Designing a minibinder against a Bacillaceae glyoxalase-family protein

The target is a glyoxalase/fosfomycin resistance/dioxygenase domain-containing protein from Bacillaceae.

Target sequence: MLDRKYLQVNLEWRFLQMKLVFLFYPVKDLHRSLAFYKKLGMEEDWWADKDTVALNIPGSDVKLMLEKDESEEKLTPGGMFLINSVEQFYRKHKEDFHFVIEPCDVPPGRYAAFEDESGKTVRVVDGTKNNNFFNC

Starting binder: MKKYSEEFLKELKELAEKGSGAYYTLLSKVKDGKEYTDEEILEFIEKQRKPFSAKDIEKVFKFYFKYLQ

Predicted starting complex, target first:
Amino acid sequence: MLDRKYLQVNLEWRFLQMKLVFLFYPVKDLHRSLAFYKKLGMEEDWWADKDTVALNIPGSDVKLMLEKDESEEKLTPGGMFLINSVEQFYRKHKEDFHFVIEPCDVPPGRYAAFEDESGKTVRVVDGTKNNNFFNC
Amino acid sequence: MKKYSEEFLKELKELAEKGSGAYYTLLSKVKDGKEYTDEEILEFIEKQRKPFSAKDIEKVFKFYFKYLQ
């Protein structure tokens, strides 16, 4: 039996390391959406590919990530959170969370997505391939 | 004023369509309607070391230097 002090520290440590880094915003018409957010003062930072662009948000370290989504089953917008290790998180929770995307490679490291208790998608990413990616 | 040759833009577009996002990022920068010095573009490419691998960024540098006057 874990004593209450160790459980409390582990829960607090886990939540303290979760940092919002992207707002993921799937869009039907990437060109029109990009123009819209540039009018609001956002600027292109980098393109992951022809369908995905990260925008700098003035006054914020969080970036807006626009991704072209023409599917009928539209992707859900939401936050993407930096954690220490997606692999370690997945191993700890693969039996008690519903992962809709199991750990996969992305440029800064690993990425996964799972559902919360209300069915909302929670997205996590780490910097295990480039530890300076999120230290802007 | 036309800074980049048609050959530069054609090759960059082809690389962007077949390569990593690093080429697409450069393509979008050079076509944004603003004028940049070579120094400004080289500094921009250097900043892309954060989102992209070192190998990809070295390829982008080599491509840009091929057309640098």

All structures and changes in binding described here are computed predictions, with nothing measured in the lab.

The starting binder is the first template. Its F52, in a loop, rests against the target's W46. What does F52N do?

Prediction: The mutant comes out behind, with no reliable bound pose. A small polar amide probably cannot replace a ring lying against tryptophan.

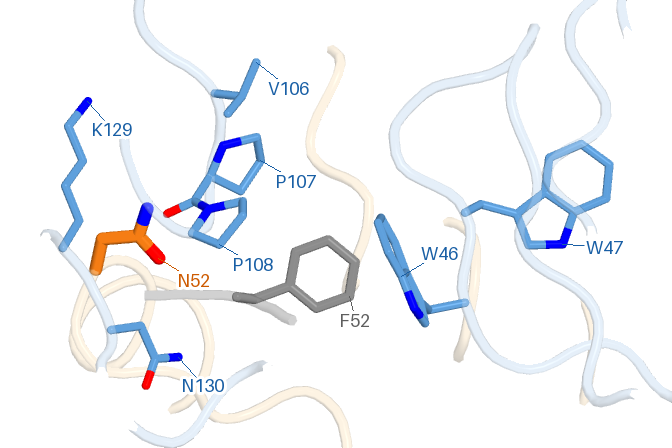
F52N overlaid on the template's pose near target W46 and W47, with the old side chain gray, the new one orange and target residues blue. Each close-up shows one of several predicted models, with close polar atoms joined by dashes; the text follows the consensus of the predictions, so the two can differ.

In helix 3, the binder's R49 grazes target N130, while P51 sits against target W46 and F133. How does R49Q+P51F fare?

Prediction: The pair is predicted to diminish binding, and its placement is uncertain. Phenylalanine may crowd the space proline occupied, though either edit could be responsible.

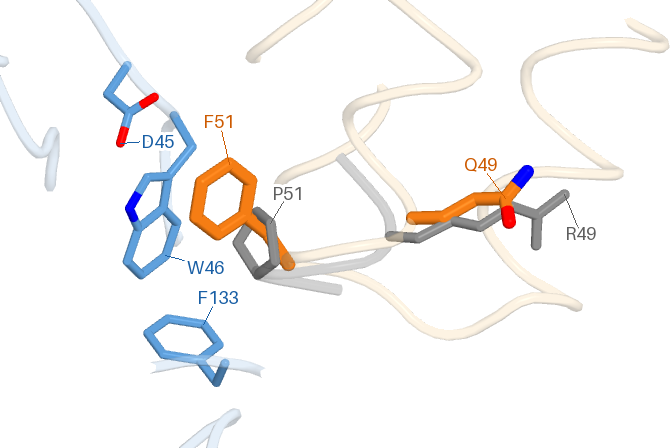
R49Q+P51F with target D45, W46 and F133.

What if F52E puts an acid where the binder's ring meets target W46?

Prediction: This mutant falls behind, without a trustworthy pose. Burying a charge against an aromatic surface is likely costly.

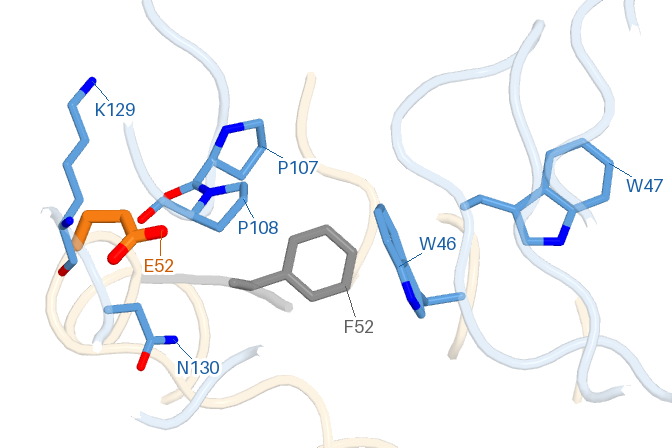
F52E overlaid on the template's pose near target W46 and W47.

The binder's K50 hydrogen-bonds through its backbone to target N130, and P51 touches target W46 and F133. What comes of K50R+P51H?

Prediction: The pair is predicted to boost binding and becomes the template. H51 keeps both aromatic neighbors and adds a hydrogen bond to W46, while R50 meets target C136 but lies near the like-charged target K63. Histidine's polar ring may suit this spot, although the edits cannot be separated.

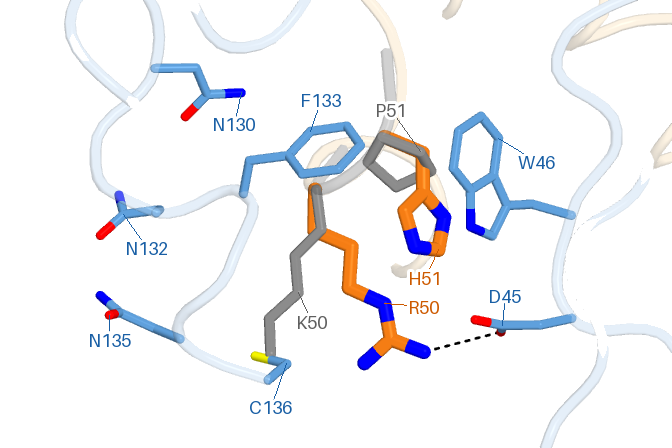
K50R+P51H with target W46, N130, F133 and C136.

In helix 2, the binder's Y24 lies against target W47 and K50, and S28 touches W47 and hydrogen-bonds to target E44. Does Y24W+S28D help or hurt?

Prediction: It comes out behind. W24 keeps the old contacts and also reaches target D49, but D28 loses the hydrogen bond and puts a negative charge beside E44. Repulsion is a plausible cause.

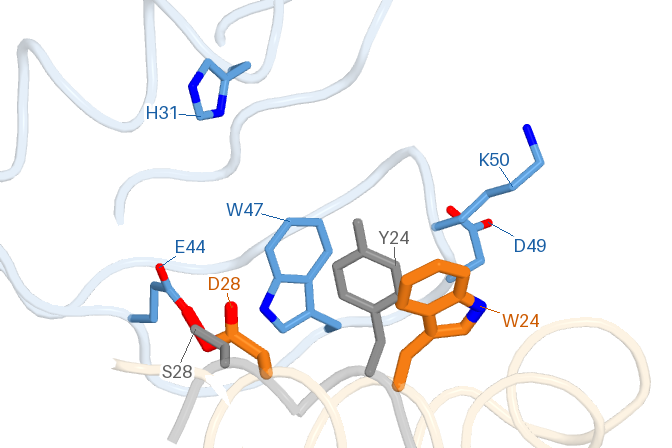
Y24W+S28D with target E44, W47, D49 and K50.

The binder's A22, in helix 2, only brushes target W47, and F52 leans on target W46. What happens with A22L+F52L?

Prediction: The mutant lands far behind, with no dependable pose. Leucine is hydrophobic but may be a poor substitute for a flat ring at 52, or too bulky at 22.

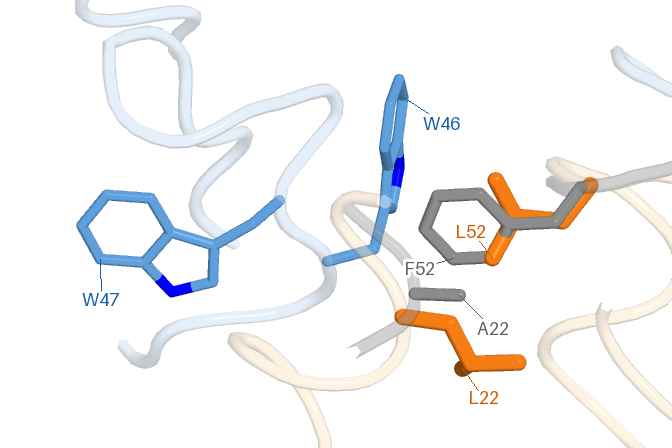
A22L+F52L with target W46 and W47.

S28Q+F52G alters the binder's hydrogen bond partner for target E44 and its ring beside target W46. Which way does it go?

Prediction: Binding is predicted to diminish sharply, and no convincing complex forms. Glycine leaves nothing to cover W46, and glutamine may be too long for serine's place.

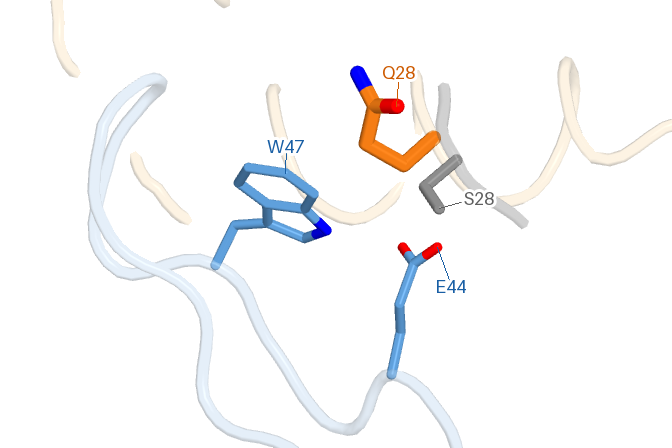
S28Q with target E44 and W47.

The binder's R50 touches target C136 and lies near target K63, while F52 contacts target W46. What does R50G+F52M bring?

Prediction: It comes out far behind, its pose unresolved. Glycine may loosen helix 3, and flexible methionine may cover W46 less well than a ring.

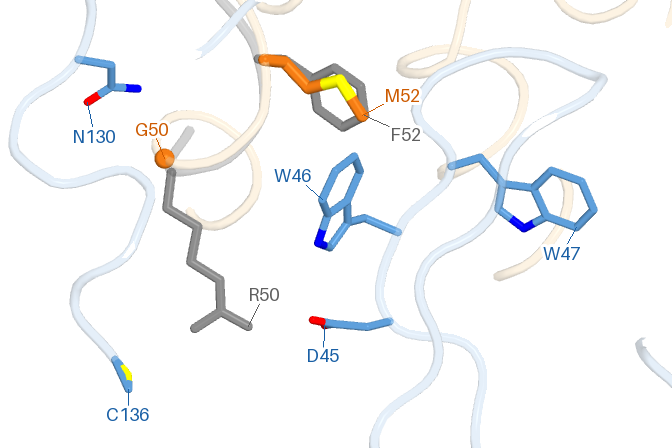
R50G+F52M with target W46, N130 and C136.

The binder's T25, in helix 2, touches target W46 and hydrogen-bonds to the backbone of target W47, which A22 skims. How does A22Y+T25F compare?

Prediction: A large drop in binding is predicted, with no reliable placement. Phenylalanine lacks threonine's hydroxyl, and the added rings may hold the helix away from the target's strand.

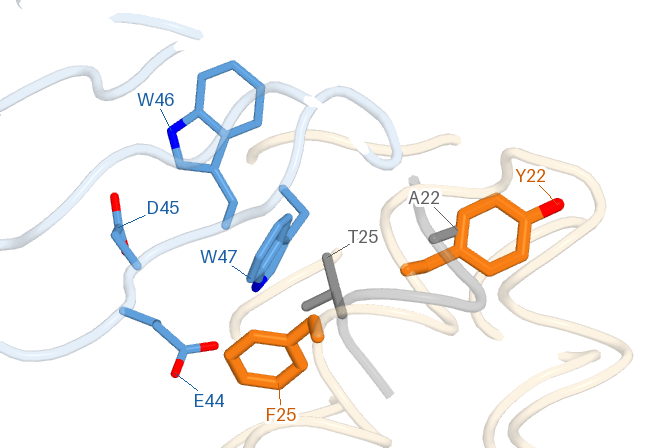
A22Y+T25F with target D45, W46 and W47.

The template now has R50 and H51 next to F52, which still meets target W46. What does F52E do in this setting?

Prediction: The mutant trails far behind, again without a credible pose. The new neighbors apparently cannot make up for the ring.

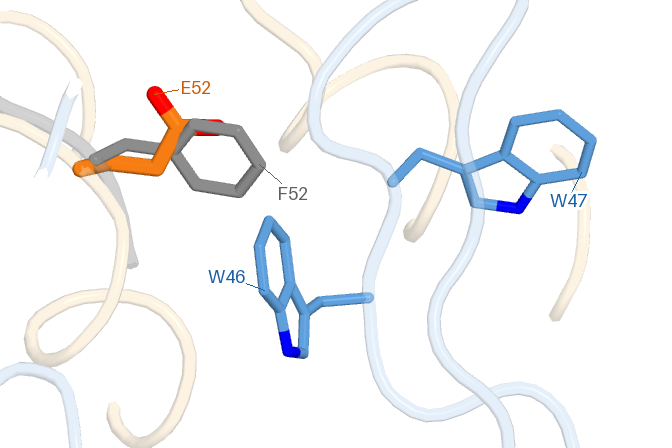
F52E with target W46 and W47.

The binder's Y24 contacts target W47 and K50, whereas K59, in helix 4, has no lasting target contact. What about Y24W+K59E?

Prediction: This pair comes out ahead and is carried forward. W24 keeps the same partners, perhaps covering them more broadly, and E59 stays off the interface. That points to S28D as the earlier problem, though Y24W is never tested alone.

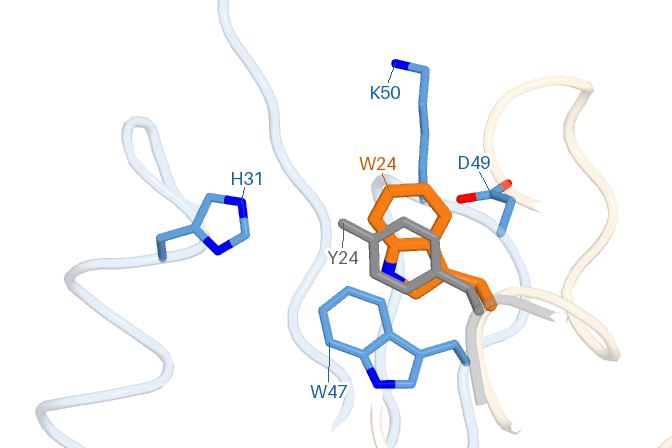
Y24W with target W47, D49 and K50.

The binder's Q48, in helix 3, lightly touches target D45 and W46, and F65, in helix 4, makes no steady contact. What follows from Q48K+F65Y?

Prediction: The edits are predicted to boost binding, and both join the template. K48 forms a salt bridge with D45 and a hydrogen bond to its backbone, while Y65 still has no partner. Charge pairing is the likelier explanation, though it is not isolated.

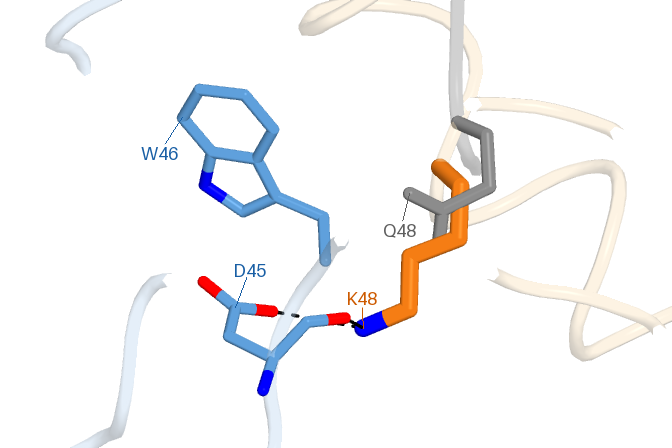
Q48K with target D45 and W46.

The binder's H51 nestles against target W46 and F133, with F52 also on W46. Where does H51A+F52V land?

Prediction: It comes out far behind, and its position on the target is unclear. Losing both rings probably leaves the target's aromatic patch poorly covered.

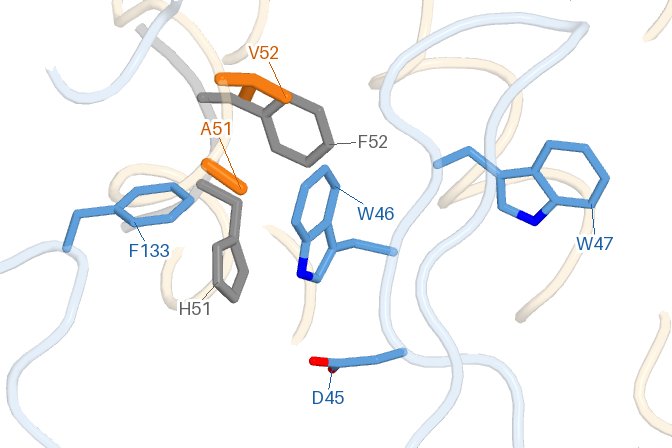
H51A+F52V with target W46 and F133.

Neither the binder's A16, in helix 1, nor its K47, in helix 3, keeps a contact with the target. What is the effect of A16G+K47A?

Prediction: The mutant comes out ahead and becomes the template. Neither new residue engages the target, but the hydrogen bond from binder H51 to target W46, which had lapsed, returns. Any effect is presumably indirect.

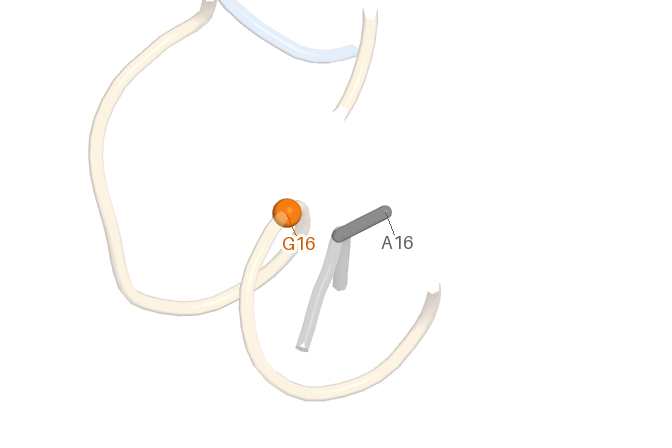
A16G, with no target residue close enough to be drawn.

The binder's R50 now hydrogen-bonds to the backbone of target N135, touches target C136 and bonds through its own backbone to target N130. A22 still grazes target W47. How does A22Y+R50M do?

Prediction: It is predicted to diminish binding. Y22 gains no real contact, and M50 keeps N130 and C136 but loses the bond to N135. The nonpolar side chain at 50 may be the cause.

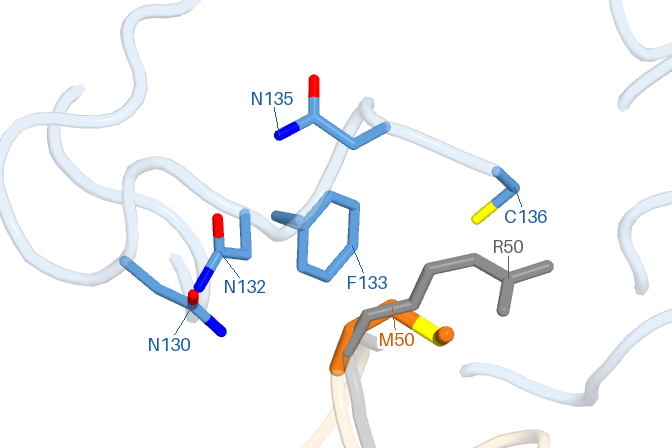
R50M with target N130, N135 and C136.

The binder's W24 rests against target W47 and K50, and T25 hydrogen-bonds to W47's backbone. What does W24I+T25I change?

Prediction: The mutant falls far behind, with no settled pose. Isoleucine offers neither a ring nor a hydroxyl, and either loss could matter.

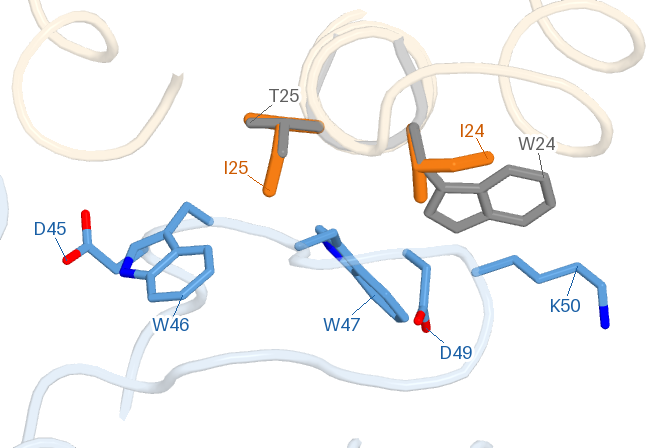
W24I+T25I overlaid on the template's pose near target W46, W47 and K50.

What happens when R50Q swaps the binder's arginine, in contact with target N130, N135 and C136, for a neutral amide?

Prediction: This single edit is predicted to boost binding and is kept. Q50 retains the backbone bond to N130, fits against target N132 and F133, and hydrogen-bonds to the backbones of N132, F133 and N135. An amide can both donate and accept hydrogen bonds, which likely suits this loop and outweighs the loss of binder H51's bond to target W46.

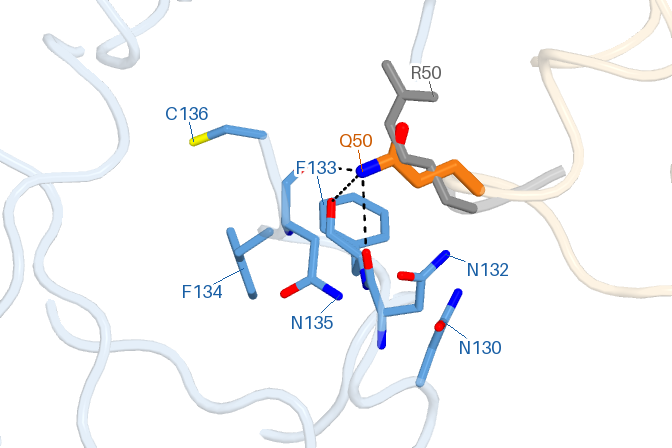
R50Q with target N130, N132, F133 and N135.

The binder's S28 still bonds to target E44 and touches target W47, and F52 still covers target W46. How does S28T+F52A turn out?

Prediction: It comes out far behind, lacking a believable pose. Threonine keeps a hydroxyl, so the missing ring at 52 is the stronger suspect.

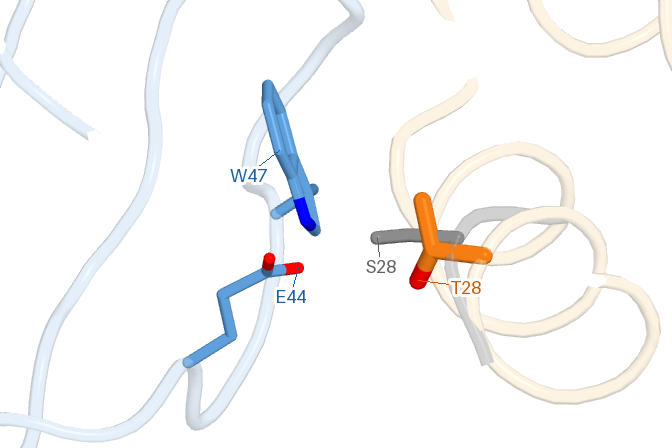
S28T with target E44 and W47.

The binder's R49 makes only glancing contact with target N130. What does R49Y do?

Prediction: Binding is predicted to diminish greatly. Y49 finds no steady partner, and binder Q50 no longer rests against target N132. The ring may disturb its neighbor's fit, but the contacts hardly explain so large a change.

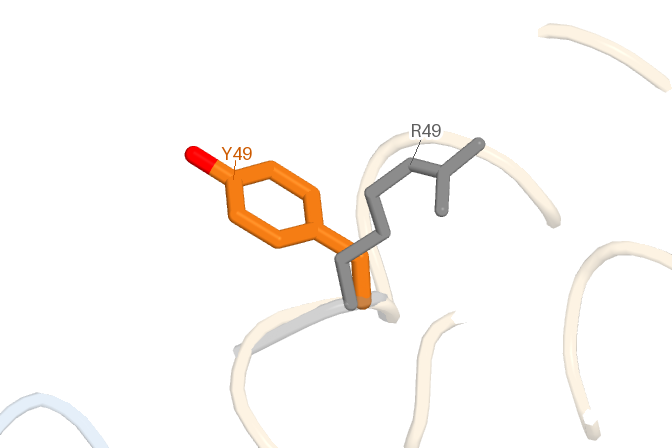
R49Y, with no target residue close enough to be drawn.

The best design is the template left by R50Q. It carries A16G+Y24W+K47A+Q48K+K50Q+P51H+K59E+F65Y, has a confidently modelled interface and comes out far ahead of the start in the prediction.

Final binder: MKKYSEEFLKELKELGEKGSGAYWTLLSKVKDGKEYTDEEILEFIEAKRQHFSAKDIEEVFKFYYKYLQ

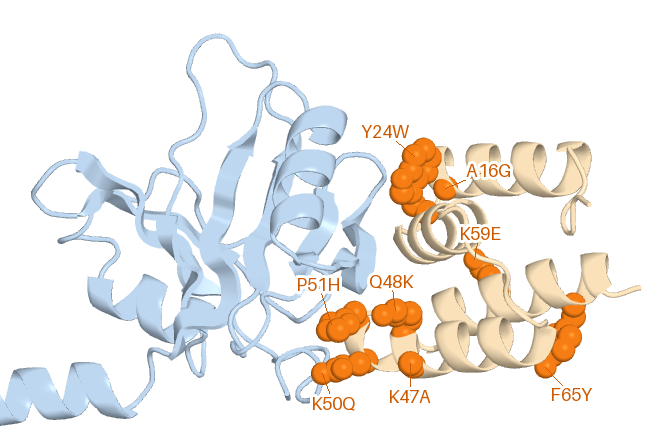
The final complex, with the target pale blue, the binder pale orange and side chains that differ from the start as orange spheres.

The predictions favor a binder that covers the target's W46 and W47 with rings and meets the nearby backbone with polar groups. On the binder, that means phenylalanine at 52 against W46, histidine at 51 against W46 and F133, and tryptophan at 24 against W47 and the target's K50. Small hydroxyl side chains fit at 25, bonding to W47's backbone, and at 28, bonding to E44, while binder G21 pairs backbone to backbone with target A48. Lysine at 48 complements target D45, and glutamine at 50 suits the target loop from N130 to N135.

The predictions disfavor replacing F52, since every mutant that does so falls behind, and putting tyrosine at 49. On the weaker evidence of paired edits, they also argue against an acid at 28, bulky side chains at 22 or 25, and glycine or methionine at 50.